Mutating a helical minibinder against a Csa3 protein

The target was a Csa3 CRISPR-associated Rossmann-like domain-containing protein from Caldisphaera sp., or possibly one domain of it: MRLFVFPIGFHEDFAIRTLNKFSASKEDKIIAITLSPAVNATKNAFNSLTLNAQRIGISDINLIEIDSTDFSKVVMTIIKKFNELNIKPEQIIIDTSGGLRIFDLALFFSGFLLSLKGFKSTLIIQPESANYETTSLDLRELLNILRLDVSSIEIINQIDVNEGSTIEELSGKLNVADKTIRNKISELKKLNLIMQKGRGQGIYLTDLGLLVKELSKVQSIGEIDE

The starting binder had 82 residues: GLMEKVQKILEKAEGKSPKELIKAMFKILKLAVKYFDKEEKKLKKKKGKLSKKEKEKKENKILKQVAKAFGAAFKLYAKAMQ

Structure prediction before any mutation:
């Protein structure tokens, strides 16, 4: 069972496209979010979304009206409503393509909070033109970057972007035993920050690992304590 | 607590360049995640001593602090993009 979450404004088309792209099924649940009180255009958009969901067999669809534009209040209201559902979805799909920008942003950060709690939260960004591809992002992967310790960042910084690095090279540069480097490499591989082409081959950064290396240049310039 | 540290970062970032605002934003995000992880560990140690309702109340308090920190980070982002 998956949970779909949409900020809804005057048009339901983004939500319907996401339901179709993810092959939403009768077991899935839908939450639409809007500012209280919902105006007639929003109610009509929600009614149309409900009709489309019913054709798929989805009966569990709710409109949540939030009586605030204060960021932290909106986020905490979303989290409270999620907890009240008392569900354990395999995935939470958050489409921030429609509705008010403050709700898009609040839903993005709500997805981060749910990822901190261990849920698989996927952010969907649809372009205005259907000719462009939909972007999806696993928020747990982004969160892992914020959790990296200093030693992990040091290893990532030492990996050559073009040629990669060997365990022996990293061990020598960092003055740390091969076993310690091997253990850290195993951890970083699980986080999708590095890859190996085979045992005894070079260690390379993934796209996410390269992002960490670029971000750490800001951290390692001596202006970030801790 | 968390928001005291966040406030110090905001004060140091006052009037700084967009690059410095983005650095401060990132520092706040890391601090908020660190705070969450620390407080969740404390709550897990007390799991057998707290009712389900008491645990949920304490978790919501933790999440509220993190949400406030995220809000502060967003304000820095918005200012940097002006």
């Amino acid at each position: 069972m998956r949970l779909f979450v949409f900020p809804i404004g005057f048009h339901e088309d983004f939500a319907i496209r996401t339901l179709n792209k993810f092959s939403a099924s009768k077991e899935d649940k839908i939450i639409a979010i809007t500012l209280s009180p919902a105006v007639n255009a929003t109610k009509n958009a929600f009614n149309s979304l409900t009709l489309n969901a019913q054709r798929i067999g989805i009966s569990d669809i709710n409109l949540i009206e939030i009586d605030s534009t204060d960021f932290s209040k909106v986020v905490m209201t979303i989290i409270k409503k999620f907890n009240e559902l008392n569900i354990k979805p395999e995935q939470i799909i958050i489409d921030t393509s429609g509705g008010l920008r403050i709700f898009d942003l609040a839903l993005f950060f709500s997805g981060f909070l749910l990822s901190l709690k261990g849920f698989k939260s996927t952010l969907i960004i649809q372009p205005e033109s259907a000719n462009y591809e939909t972007t999806s992002l696993d928020l747990r992967e982004l969160l892992n970057i914020l959790r990296l310790d200093v030693s992990s960042i040091e290893i990532i910084n030492q990996i050559d972007v073009n040629e990669g690095s060997t365990i022996e090279e990293l061990s020598g540069k960092l003055n740390v035993a091969d076993k310690t480097i091997r253990n850290k490499i195993s951890e970083l591989k699980k986080l999708n920050l590095i890859m190996q082409k085979g045992r005894g081959q070079g260690i390379y950064l993934t796209d996410l690992g390269l992002l960490v290396k670029e971000l750490s240049k800001v951290q390692s310039i001596g202006e970030i304590d801790e | 607590g968390l928001m005291e540290k966040v406030q110090k970062i905001l004060e140091k970032a006052e009037g700084k360049s967009p690059k410095e605002l983005i650095k401060a934003m990132f520092k706040i995000l890391k601090l908020a995640v660190k705070y969450f992880d620390k407080e969740e560990k404390k709550l897990k140690k007390k799991k057998g001593k707290l009712s389900k309702k008491e645990k949920e109340k304490k978790e919501n308090k933790i999440l509220k602090q993190v949400a406030k920190a995220f809000g502060a980070a967003f304000k820095l982002y918005a200012k940097a993009m002006q």

The site was largely helical and hydrophobic. The binder's second helix lay against target Leu116, Leu146 and Leu215, with Arg147 alongside, while its third helix covered target Met76, Leu105, Phe109 and Leu113. All structures and outcomes here were computed predictions, untested by experiment.

The first round changed binder Phe26 to Met and Val33 to Trp. Phe26 had rested on target Leu146 and Leu215, and Val33 on target Leu143, Leu146 and Arg147. Predicted affinity fell sharply, and the binder could no longer be placed reliably. Tryptophan may have been too bulky, or the lost ring important, but the two effects could not be separated.

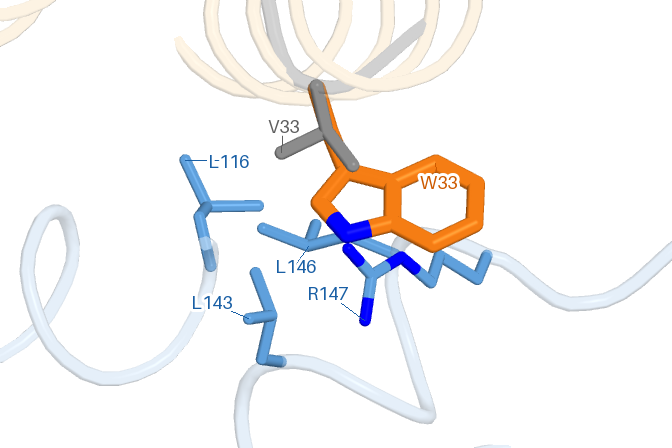
Binder Val33 (gray) to Trp (orange), overlaid on the parent's pose, with target Leu116, Leu143, Leu146 and Arg147 in blue. Throughout, dashed lines are the polar contacts of just the one model drawn; the description keeps to bonds found in a majority of the models.

Round two changed binder Phe74, which touched target Leu105, to Tyr. This was predicted to be harmless but no improvement, and the parent sequence stayed. Tyrosine also reached target Phe71 and Ile102, so there seemed to be room for a hydroxyl.

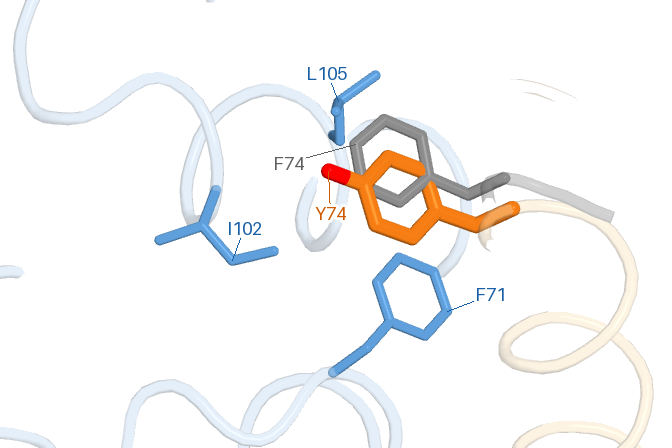
Binder Phe74 to Tyr, with target Phe71, Ile102 and Leu105.

Next came binder Lys23 to Gln, where the lysine had leaned on target Val218. Predicted affinity increased, and this became the parent sequence. Glutamine hydrogen-bonded to the backbone of target Glu214 and lay against Leu215, while binder Lys19 gained a salt bridge to that same glutamate. These polar links probably secured this edge of the interface.

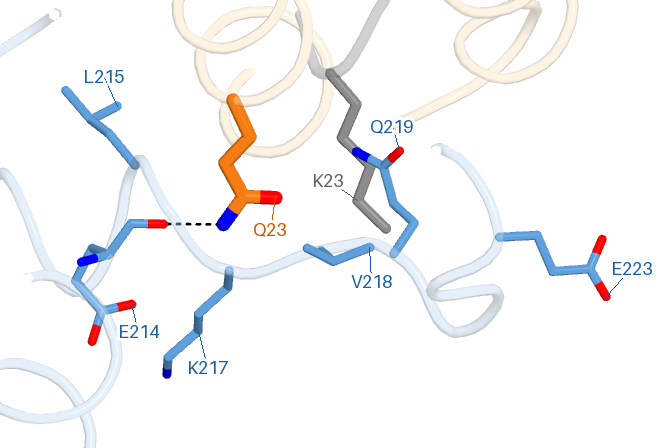
Binder Lys23 to Gln, with target Glu214, Leu215 and Val218.

Round four took binder Gln23 to Met, replacing the side chain that met target Glu214 and Leu215. The mutation was predicted to be harmful and was dropped. Methionine touched target Val218 instead, binder Lys19 lost its salt bridge, and binder Phe26 left target Leu146. A thioether cannot donate a hydrogen bond, which suggested that the amide mattered.

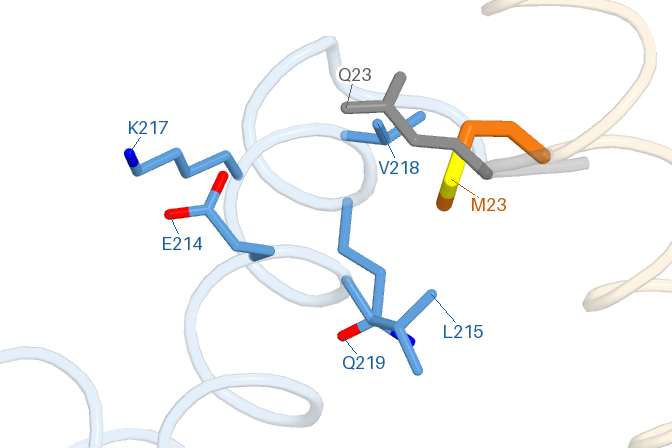
Binder Gln23 to Met, with target Glu214, Leu215 and Val218.

Round five paired binder Phe26 to Ile with Phe70 to Ile. The first ring had covered target Leu146 and Leu215, the second target Phe109, Phe112 and Leu113. A large decrease in predicted affinity ruled the pair out. No dependable binding mode emerged, perhaps because shorter, branched side chains could not fill the space of one or both rings.

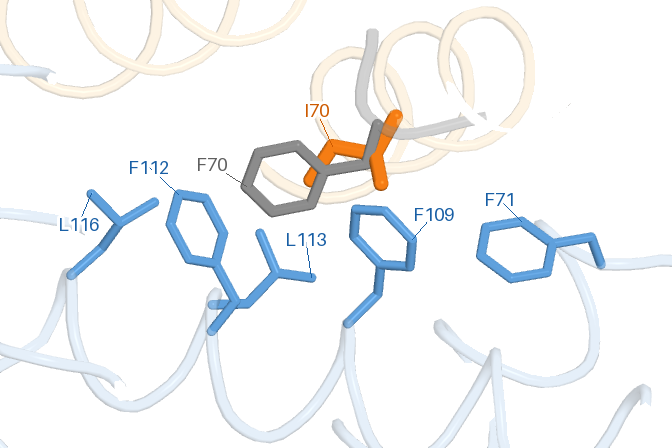
Binder Phe70 to Ile, with target Phe109, Phe112 and Leu113.

In round six, binder Lys30 went to His and Leu31 to Tyr. The lysine had lain on target Leu146, while the leucine had no consistent partner. Predicted affinity decreased, so neither was kept. His30 hydrogen-bonded to the backbone of target Leu146 and Tyr31 grazed target Ile224, but binder Lys19 and Gln23 lost their hold on target Glu214, apparently a poor trade.

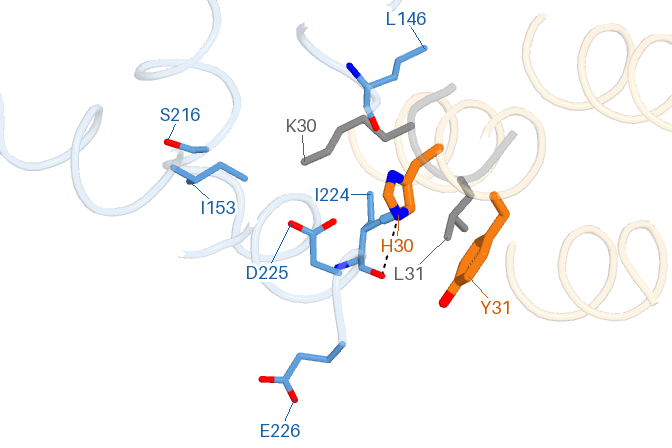
Binder Lys30 to His and Leu31 to Tyr, with target Leu146 and Ile224.

Round seven changed binder Leu63 to Met and Gly71 to Ile in the third helix. Leu63 had sat against target Met76, and Gly71 had just brushed target Phe71. The pair was predicted to be very harmful and was discarded. The binder had no trustworthy pose, possibly because a side chain in place of glycine crowded the target, although the methionine could also have contributed.

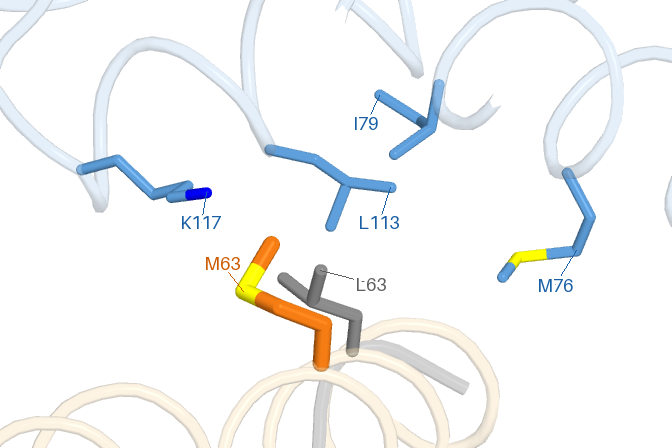
Binder Leu63 to Met, with target Met76, Ile79, Leu113 and Lys117.

Binder Lys19 to Arg and Leu29 to Tyr followed, at positions that bridged to target Glu214 and touched target Leu146, respectively. Predicted affinity went down, leaving the parent sequence in place. Arginine kept the bridge but sat near target Lys217, and tyrosine added target Phe109. Charge repulsion or a poorly accommodated hydroxyl may have outweighed the added contacts.

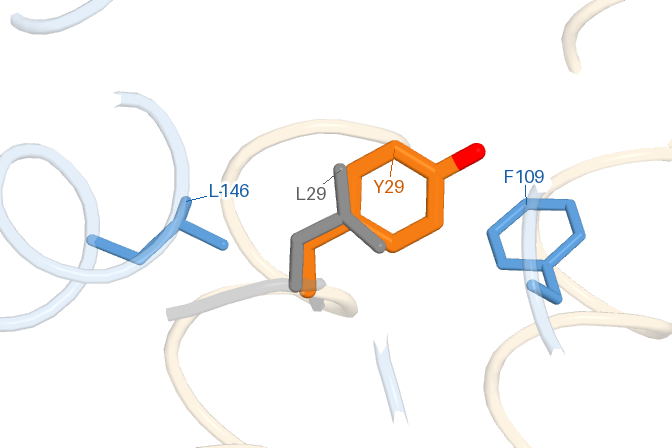
Binder Leu29 to Tyr, with target Phe109 and Leu146.

Round nine made a single mutation, binder Gly71 to Phe, at the glancing contact with target Phe71. Predicted affinity dropped steeply, and glycine stayed. The new ring met the target's ring, but the binder shifted and lost both links to target Glu214. Together with round seven, this suggested that there was little room for bulk here.

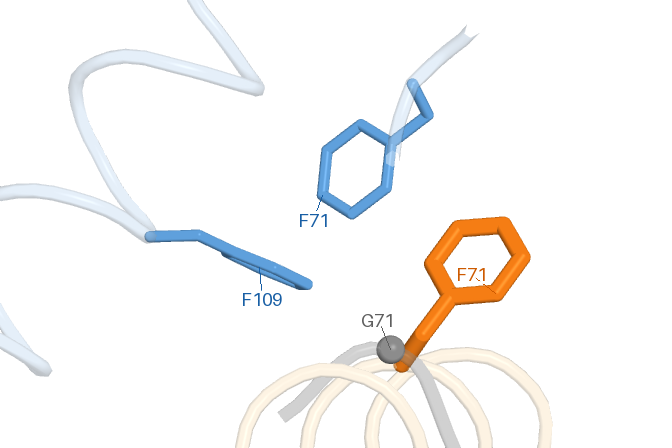
Binder Gly71 to Phe, with target Phe71 and Phe109.

Round ten changed binder Asp37, the salt-bridge partner of target Arg147, to Glu. It was predicted to be very harmful and was not retained. The bridge survived, and binder Glu40 and Glu59 gained others to target Lys117, yet the links to target Glu214 disappeared. The extra methylene may have nudged the helix, though the contacts did not fully explain so large a loss.

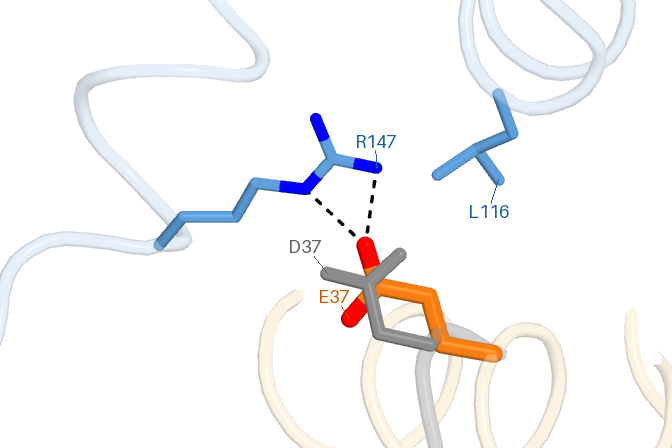
Binder Asp37 to Glu, with target Leu116 and Arg147.

In round eleven, binder Phe36, which rested on target Leu116, went to Ile. Predicted affinity decreased greatly, so the ring was kept. The variant could not be positioned with confidence, and presumably isoleucine lacked the reach or flat face that this patch needed.

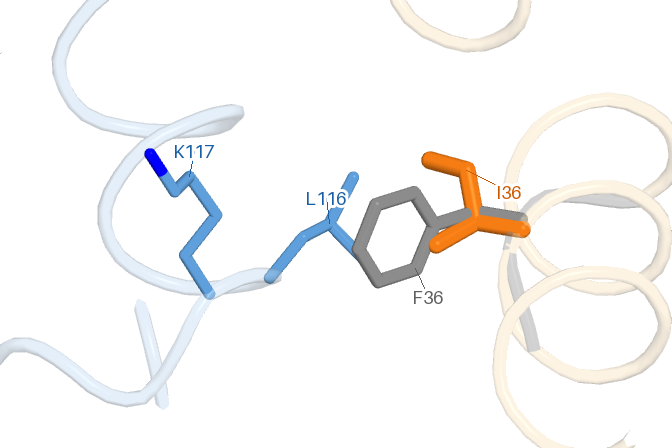
Binder Phe36 to Ile, overlaid on the parent's pose, with target Leu116 and Lys117.

Round twelve changed binder Leu63, lying against target Met76, to Asp. This was predicted to be helpful and gave a new parent sequence. Aspartate touched target Met76 and Ile79 and formed a salt bridge with Lys117. Binder Phe36 also reached target Leu113, and the backbone of binder Ala67 hydrogen-bonded to target Ser72. A short acid seemed to match the nearby lysine while letting the helix settle closer.

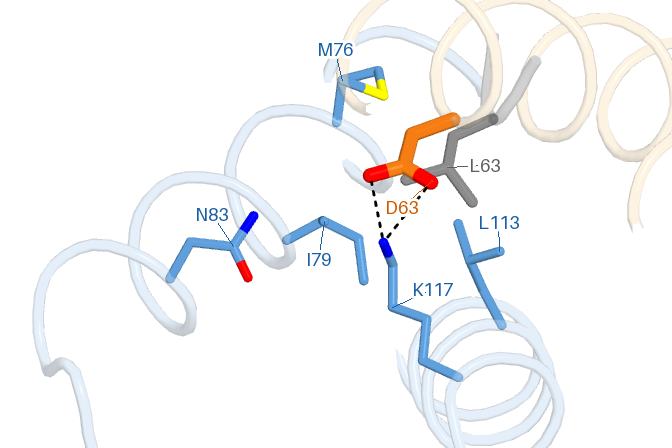
Binder Leu63 to Asp, with target Met76, Ile79 and Lys117.

Binder Asp63 to Ile then replaced that partner of target Met76, Ile79 and Lys117. Predicted affinity declined, and aspartate remained. Isoleucine contacted target Met76 and Leu113, but the salt bridge and the bond to target Ser72 were gone. Hydrophobic contact alone apparently could not make up for them.

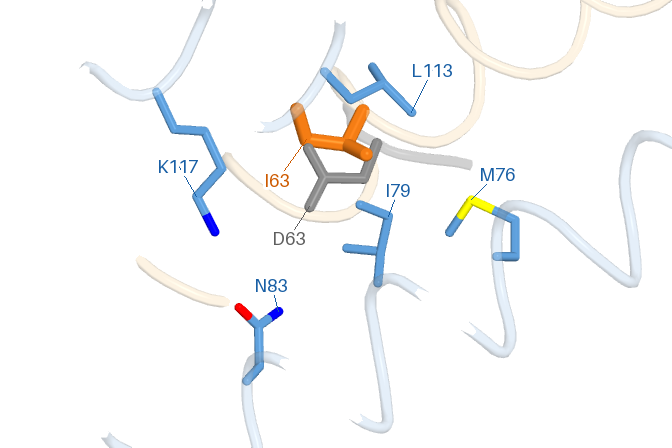
Binder Asp63 to Ile, with target Met76, Leu113 and Lys117.

Round fourteen combined binder Lys27 to Leu with Phe74 to Tyr. Lys27 had touched target Ile224, and Phe74 target Phe71, Ile102 and Leu105. Predicted affinity rose, and both entered the parent sequence. Leu27 only skimmed target Ile221 and Gly222, and Tyr74 kept target Phe71 and Leu105, so the contacts offered no clear explanation. Tyrosine alone had been neutral in an earlier parent, hinting at Leu27 or the combination.

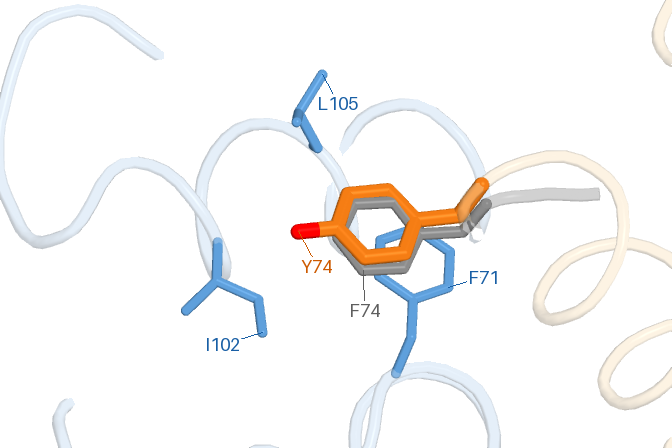
Binder Phe74 to Tyr, with target Phe71, Ile102 and Leu105.

Round fifteen changed binder Lys30, still on target Leu146, to Arg. Predicted affinity was essentially unchanged, and lysine stayed. Arginine kept that contact and hydrogen-bonded to the backbones of target Leu146 and Leu148, perhaps only replacing bonds to water.

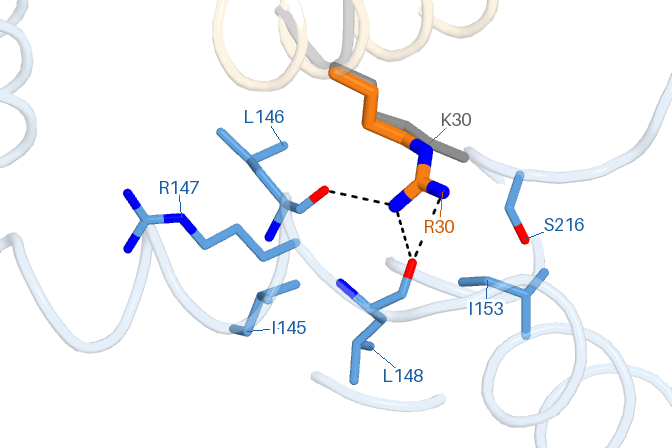
Binder Lys30 to Arg, with target Leu146 and Leu148.

The best design carried Lys23 to Gln, Lys27 to Leu, Leu63 to Asp and Phe74 to Tyr, with a confidently modelled interface and much higher predicted affinity than the start: GLMEKVQKILEKAEGKSPKELIQAMFLILKLAVKYFDKEEKKLKKKKGKLSKKEKEKKENKIDKQVAKAFGAAYKLYAKAMQ

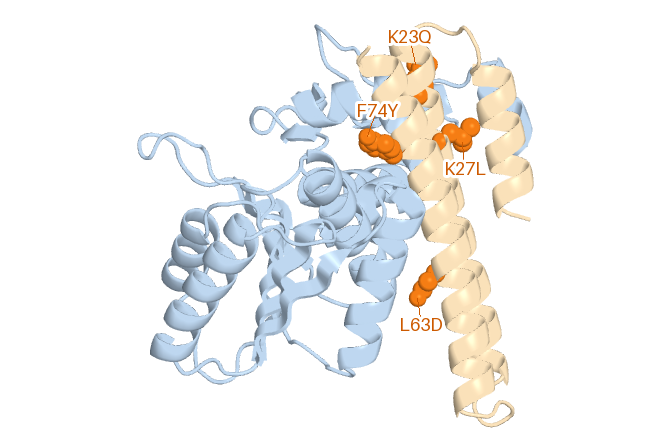
The final complex, with the target pale blue, the binder pale orange and the mutated side chains as orange spheres.

The predictions favored a hydrophobic center built from binder Phe26, Leu29, Val33, Phe36 and Phe70, with either Phe or Tyr at 74, although of the first five only Phe36 was mutated alone. Around it they favored well-matched polar partners: binder Lys19 and Gln23 for target Glu214, binder Asp37 for target Arg147, and binder Asp63 for target Lys117. In the binder, they argued against trading central rings for isoleucine, adding bulk at Gly71, lengthening Asp37, or making positions 23 and 63 hydrophobic. New contacts that came at the cost of the links to target Glu214 consistently went with lower predicted affinity.